Tuning a minibinder against a DUF192 domain-containing protein

The target, a DUF192 domain-containing protein: MKHAHLIHRGERRGVKVEVANTPFERMRGLLGRAGLDTDRALWLEACNAVHTFGMRFPIDVVFIDRRGCVLSVHYNVARARMLVCWRARSTLEMRAHAAQAWCIEVGDMLEWSASS

The starting design, an 85-residue minibinder: MFPIKIVEKLANHDSPRVRSVAKEFLELYEAIENGEPEDEILKKFDSLYRKIDKFLDESDDEDEKKKLSLLRFFLRILYWWYTMN

Predicted complex (target, then binder):
Amino acid sequence: MKHAHLIHRGERRGVKVEVANTPFERMRGLLGRAGLDTDRALWLEACNAVHTFGMRFPIDVVFIDRRGCVLSVHYNVARARMLVCWRARSTLEMRAHAAQAWCIEVGDMLEWSASS
Amino acid sequence: MFPIKIVEKLANHDSPRVRSVAKEFLELYEAIENGEPEDEILKKFDSLYRKIDKFLDESDDEDEKKKLSLLRFFLRILYWWYTMN
Repeated sequence: MKHAHLIHRGERRGVKVEVANTPFERMRGLLGRAGLDTDRALWLEACNAVHTFGMRFPIDVVFIDRRGCVLSVHYNVARARMLVCWRARSTLEMRAHAAQAWCIEVGDMLEWSASS
Repeated sequence: MFPIKIVEKLANHDSPRVRSVAKEFLELYEAIENGEPEDEILKKFDSLYRKIDKFLDESDDEDEKKKLSLLRFFLRILYWWYTMN
């Protein structure tokens, strides 16, 4: 996966982002992981729906439009759920409660910047 | 349980792109049930996922885009089912 940093409201935050590039990375998501640190996130490009089947921990889900604008934030999503946001072009997945901890809100601008 | 009946319905959709993807999805589902080799199955997953992304980029029709997005999401669920079982 590509490694990047989260840009939130035009500012680099201390959130390290893994960007899913290949079809297999996008299909796998967080499956098989035991957890996710609060300062780490998964960014899924070309993603407007999320499932939590087989997940080992709850997550926060952020749906993001073509412009990088947060469309919705779903907190503490339990296992065996499905979420859809038809307007979304990307999805950010975080440890449960991390979206609140980093003050990510509807209407915010989110981007990622590749680590060099 | 995978909602294969929804995919079967989409294989008769008015859109040629939706039909093509849905039919290929059903072929993949059958290949998994028939126990075809894992490397061949994974190639089919990759190919179909890329096809859906390409069709979504090309489409200007909102209903077509919704159905293609649904098929892409279902493919992601099928991948979970295949790799975790």

The binder meets the target with its third and fourth helices. Helix 3 lies against a target helix bearing Pro23, Phe24, Arg26 and Met27. Helix 4 reaches from there across target strand residues Ala49, Val50, His51 and Met82, and loop residues Leu31, Ala46, Asn48, Phe53 and Trp86. Every structure and outcome here is computed, and none has been confirmed by experiment. Each step mutates the parent, meaning the best binder so far.

1. Asp14Lys is predicted to be neutral. It reverses a charge in a binder loop where neither side chain keeps any contact with the target, so the interface probably has little chance to notice. The starting design remains the parent.

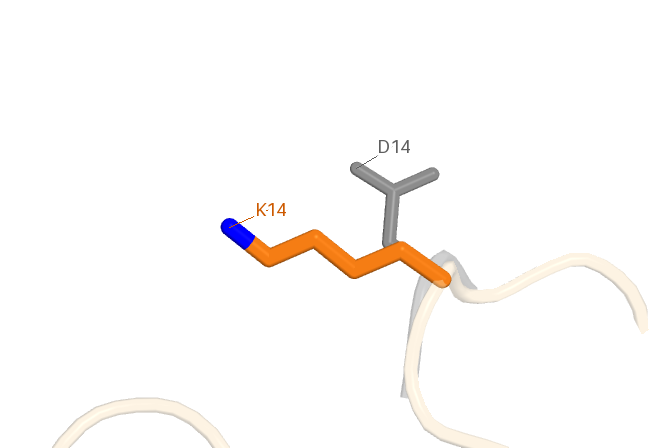
Binder Asp14Lys, with the old side chain gray and the new one orange; target residues are blue in these close-ups, though none is near enough to appear here. Only one of the repeated predictions is pictured each time, with dashes for its possible hydrogen bonds; some don't hold up in repeat predictions, and the text doesn't count them.

2. Lys66Arg scores level with the parent. On helix 4, the lysine only grazes target Trp86, while arginine rests against it. A flat guanidinium group suits an indole ring, but the closer contact brings no predicted benefit, and Lys66 stays.

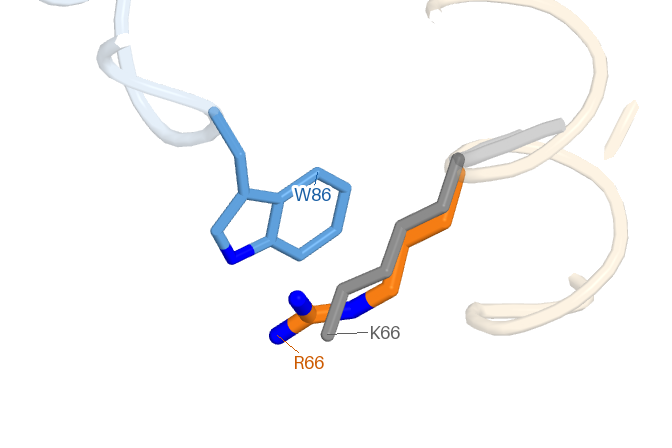
Binder Lys66Arg beside target Trp86.

3. Lys65Met and Trp80Tyr together make predicted binding stronger. Position 65 has no persistent target contact with either residue. Trp80, further along helix 4, lay against target Leu31, His51 and Phe53 and hydrogen-bonded to the Phe53 backbone. Tyrosine gives up that bond, keeps those neighbors and adds target Gly54, while binder Arg72 gains a hydrogen bond to target Asn48. The smaller ring may settle better here, though the two mutations cannot be judged separately. Both are carried forward.

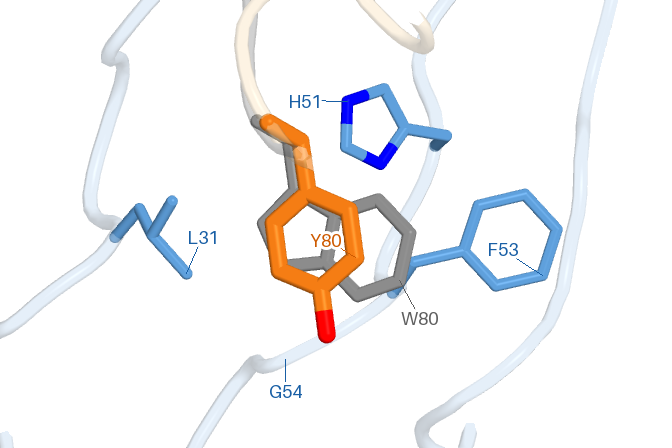
Binder Trp80Tyr among target Leu31, His51, Phe53 and Gly54.

4. Lys66Glu, Leu70Lys and Leu75Ile leave the design far less likely to bind, by the model. In the parent, binder Lys66 lies on target Trp86, Leu70 brushes the same ring, and Leu75 brushes target Met27. The variant cannot be placed with confidence, so there are no new contacts to read. Altered charges near the indole could be responsible, as could a β-branched residue within helix 4. All three are discarded.

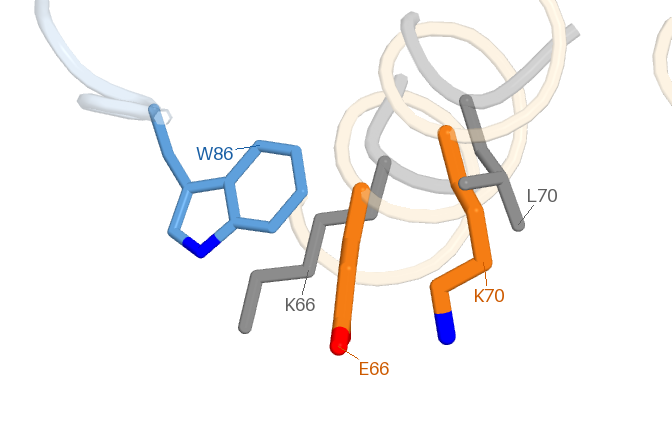
Binder Lys66Glu and Leu70Lys near target Trp86.

5. Arg72Gln is strongly disfavored by the calculation. From helix 4, the arginine hydrogen-bonds to target Asn48 and the backbone of target Ala46; the shorter glutamine only skims Ala46. Binder Arg76 also loses its bond to the target Arg26 backbone. Glutamine may bring a polar group to this loop without finding it a partner, but that does not show the original bonds to be indispensable. The parent stands.

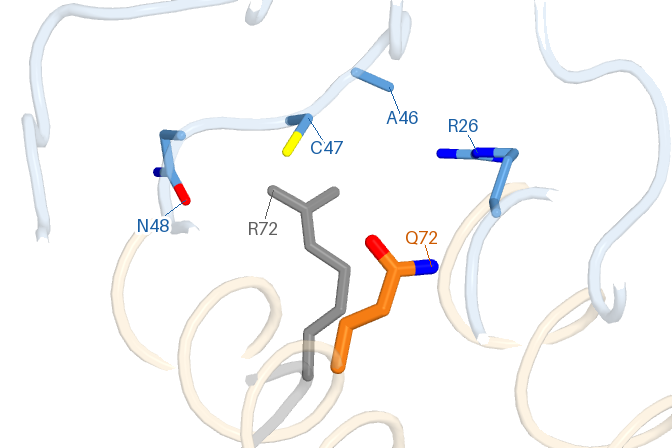
Binder Arg72Gln with target Arg26, Ala46, Cys47 and Asn48.

6. Leu56Glu leaves predicted binding about the same. Neither residue at this helix 3 position holds a contact with the target. Nearby, binder Leu70 replaces Ser69 against target Trp86, and binder Arg72 trades its bond to target Asn48 for packing on Ala46. These shifts apparently balance, and Leu56 is retained.

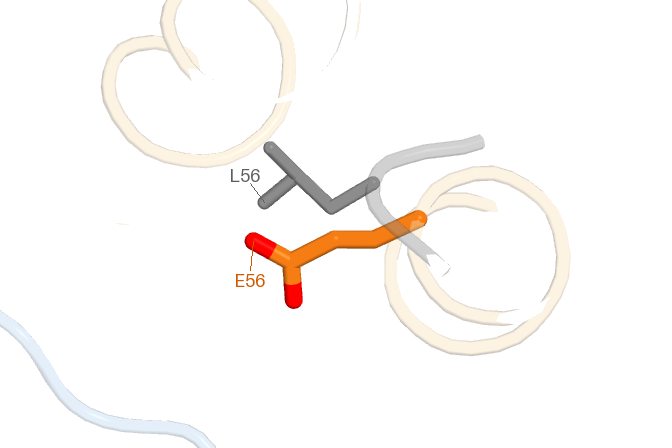
Binder Leu56Glu, with no target residue close enough to draw.

7. Glu62Asp, Arg76Gln and Tyr79Phe, all on helix 4, are jointly predicted to be beneficial. Position 62 shows no lasting target contact before or after. Arg76 hydrogen-bonded to the backbones of target Arg26 and Ala49 and lay against Met27 and His51; glutamine keeps only the Met27 contact. Phe79 preserves the tyrosine's packing on target Phe24 and Met27 and adds Arg28. With bonds lost and little gained, the contacts do not readily explain the improvement. The triple mutant becomes the parent.

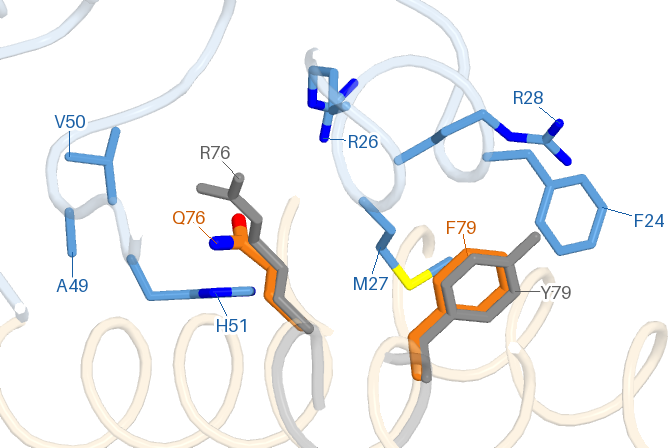
Binder Arg76Gln and Tyr79Phe, with target residues including Phe24, Arg26, Met27, Arg28 and Ala49.

8. Arg72Tyr with Ile77Asn scores far below the parent. Binder Arg72 was bonded to target Ala46 and Asn48, and Ile77 sat against target His51. The model finds no reliable arrangement for the new complex. A rigid ring may fit poorly at 72, or asparagine may spoil a nonpolar contact at 77 while weakening the helix. Neither mutation is kept.

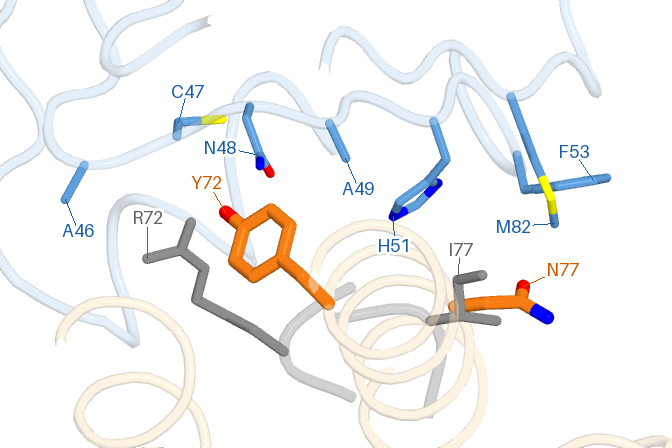
Binder Arg72Tyr and Ile77Asn, with target residues including Ala46, Asn48, His51, Phe53 and Met82.

9. Phe73Leu makes the design more likely to bind, by the model. Leucine, in the middle of helix 4, covers the same target residues as the ring did: Ala49, Val50, His51 and Met82. Binder Ile77 now reaches target Met82 as well. A smaller, more adaptable hydrophobe plausibly lets the helix seat better on the strands. Leu73 joins the parent.

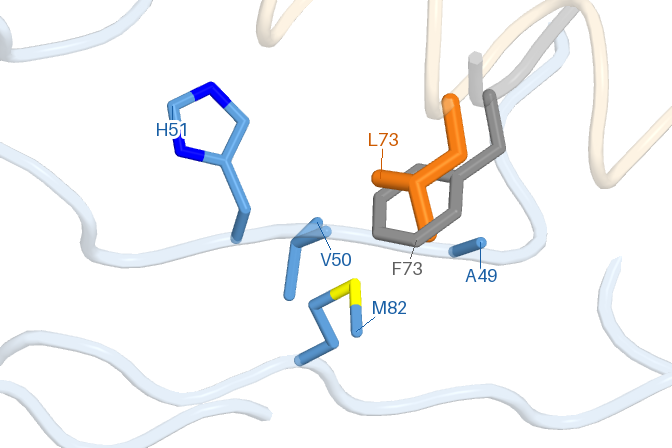
Binder Phe73Leu against target Ala49, Val50, His51 and Met82.

10. Arg72Leu is favored by the calculation. The arginine bonded to target Ala46 and Asn48, but also held its positive charge near target Arg26. Leucine only lightly touches target Ala46, Cys47 and Asn48, and the surrounding contacts reorganize. Binder Tyr49 bonds to the target Ala46 backbone, binder Asp53 leaves its salt bridge with Arg26 to lie on Ala46, and the binder Leu56 backbone bonds to target Arg89. Binder Leu73 loses target Val50 and His51. Charge relief alone is an incomplete explanation, since glutamine also removed the charge and fared poorly in an earlier parent. A compact nonpolar residue may let helix 3 approach the loop without stranding a polar group. Leu72 is carried forward.

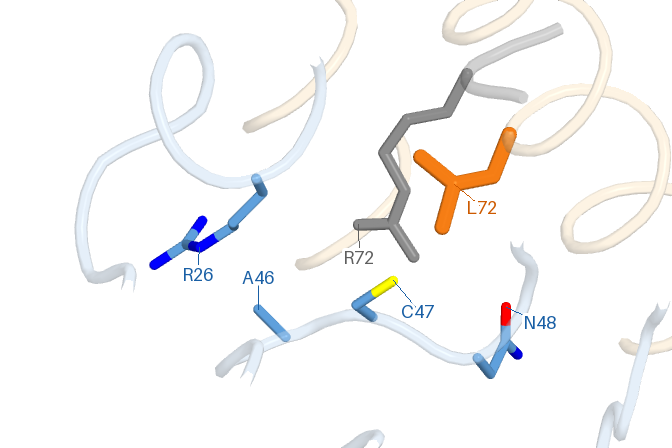
Binder Arg72Leu with target Arg26, Ala46, Cys47 and Asn48.

11. Leu42Met has no appreciable effect on predicted binding. Both side chains reach from helix 3 onto target Phe24, which seems to accept either flexible hydrophobe. Leu42 stays.

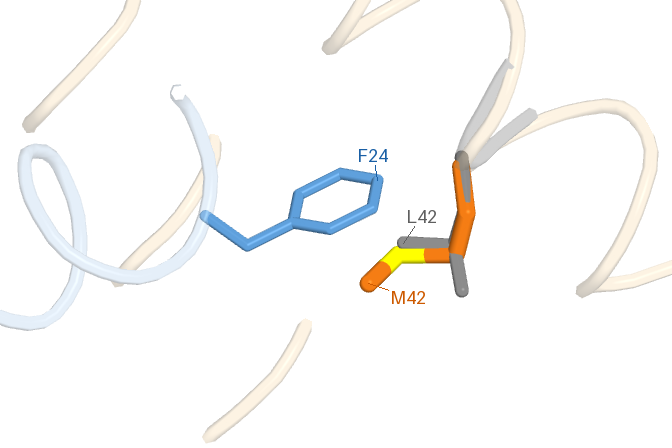
Binder Leu42Met against target Phe24.

12. With Leu73Ile, Gln76Leu and Tyr80Phe, predicted binding is much weaker. In the parent, binder Leu73 sits on target Ala49, Met82 and Val84, Gln76 bonds to the Ala49 backbone, and Tyr80 lies among target Leu31, His51, Phe53 and Gly54. No trustworthy pose emerges for the variant. It changes the branching at 73, removes hydrogen bonding at 76 and strips the hydroxyl from 80, and any of these could matter. The parent is unchanged.

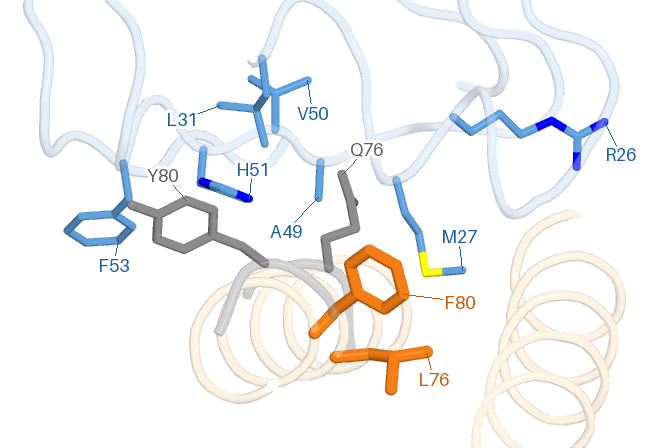
Binder Tyr80Phe and Gln76Leu laid onto the parent's pose, with target residues including Met27, Leu31, Ala49, His51 and Phe53.

13. Tyr49Arg is predicted to be deleterious. On helix 3, arginine retains the tyrosine's contacts with target Pro23, Arg26 and Met27 and its bond to the Ala46 backbone, but puts a like charge beside Arg26. Binder Asp53 regains its salt bridge to that arginine and binder Asp46 reaches Pro23, while binder Asp57 loses a salt bridge to target Arg89. Repulsion and the loss of a broad ring are likely costs. Tyr49 is kept.

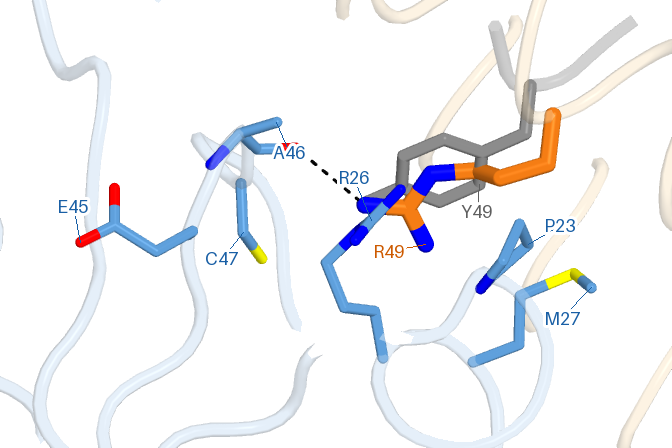
Binder Tyr49Arg, with target residues including Pro23, Arg26, Met27 and Ala46.

14. Asp53Asn scores about the same as the parent. Both lie on target Ala46, and the amide adds a hydrogen bond to its backbone; binder Asp46 also picks up target Pro23. The new bond may merely replace one made to water. Asp53 remains.

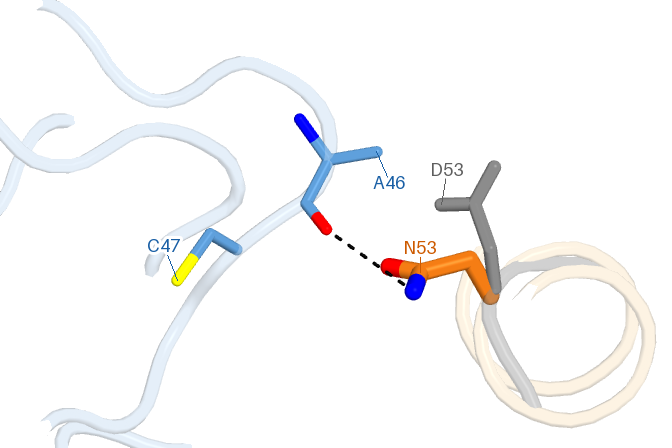
Binder Asp53Asn beside target Ala46 and Cys47.

15. Gln76Arg, a return to the starting residue, is neutral in the calculation. Arginine keeps the bond to the target Ala49 backbone, adds one to the Arg26 backbone, lies on Met27 and bonds to target His51 through its own main chain. Binder Asp46, Tyr49 and Phe79 also gain packing. The richer network earns nothing overall, perhaps because enclosing a charge has its own cost. Gln76 stays.

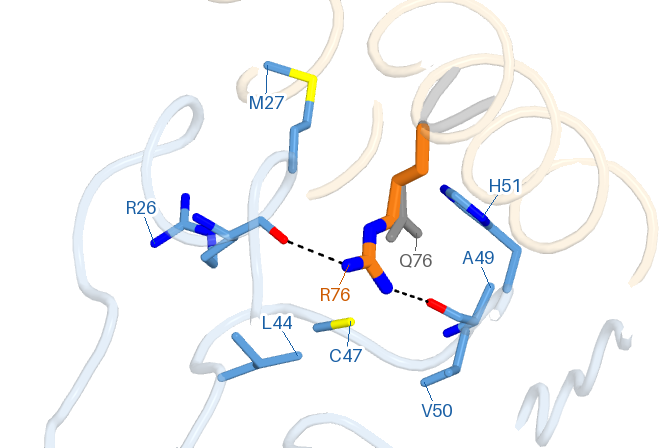
Binder Gln76Arg, with target residues including Arg26, Met27, Ala49 and His51.

16. Phe79Tyr, another reversion, neither raises nor lowers the predicted likelihood of binding. Either ring covers target Phe24 and Met27, so the hydroxyl appears incidental, and Phe79 is retained. Since neither reversion matters alone in this parent, the source of the gain in step 7 remains unresolved.

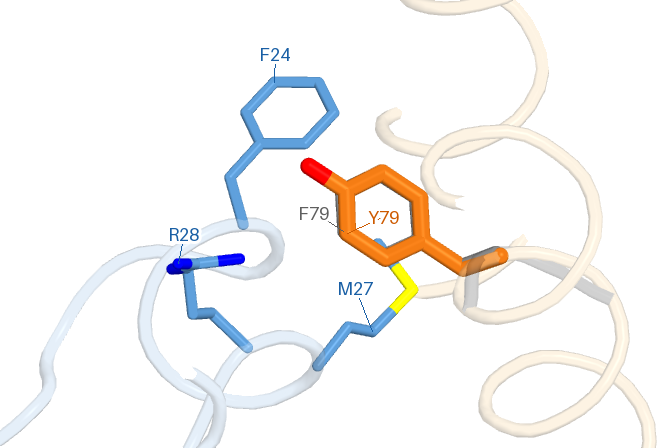
Binder Phe79Tyr with target Phe24, Met27 and Arg28.

The best design is the one from step 10: MFPIKIVEKLANHDSPRVRSVAKEFLELYEAIENGEPEDEILKKFDSLYRKIDKFLDESDDDDEMKKLSLLLLFLQILFYWYTMN

It carries Glu62Asp, Lys65Met, Arg72Leu, Phe73Leu, Arg76Gln, Tyr79Phe and Trp80Tyr, all on helix 4. It scores far above the starting design, and its interface is predicted with confidence.

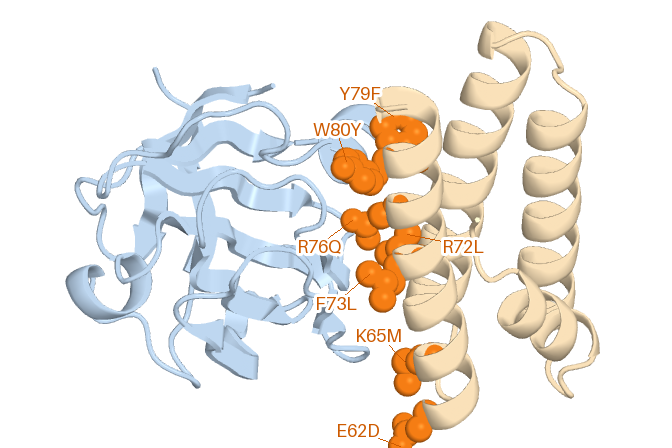
The final complex, with the target pale blue, the binder pale orange and the side chains that differ from the start as orange spheres.

For this target, the predictions favor nonpolar packing with a few well-placed polar groups. Against the target's Pro23 to Met27 helix, the binder does well with leucine or methionine at 42, tyrosine at 49 and phenylalanine or tyrosine at 79, supported by Phe45 and Leu75. Toward the target's strands and adjoining loops, the model prefers leucine at both 72 and 73, and the best design pairs them with Ile77 and Tyr80. Position 76 takes glutamine or arginine, both able to bond to the target Ala49 backbone. At the edges, binder Asp57 pairs with target Arg89, and binder residues 62, 65, 66 and 69 surround target Trp86.

The calculations argue against glutamine at binder position 72 and against positive charge near target Arg26 from positions 49 and 72. The combinations in steps 4, 8 and 12 are also best avoided, though no single mutation in them can be blamed. Extra contacts and hydrogen bonds do not by themselves guarantee stronger predicted binding; the fit of each side chain appears to matter more.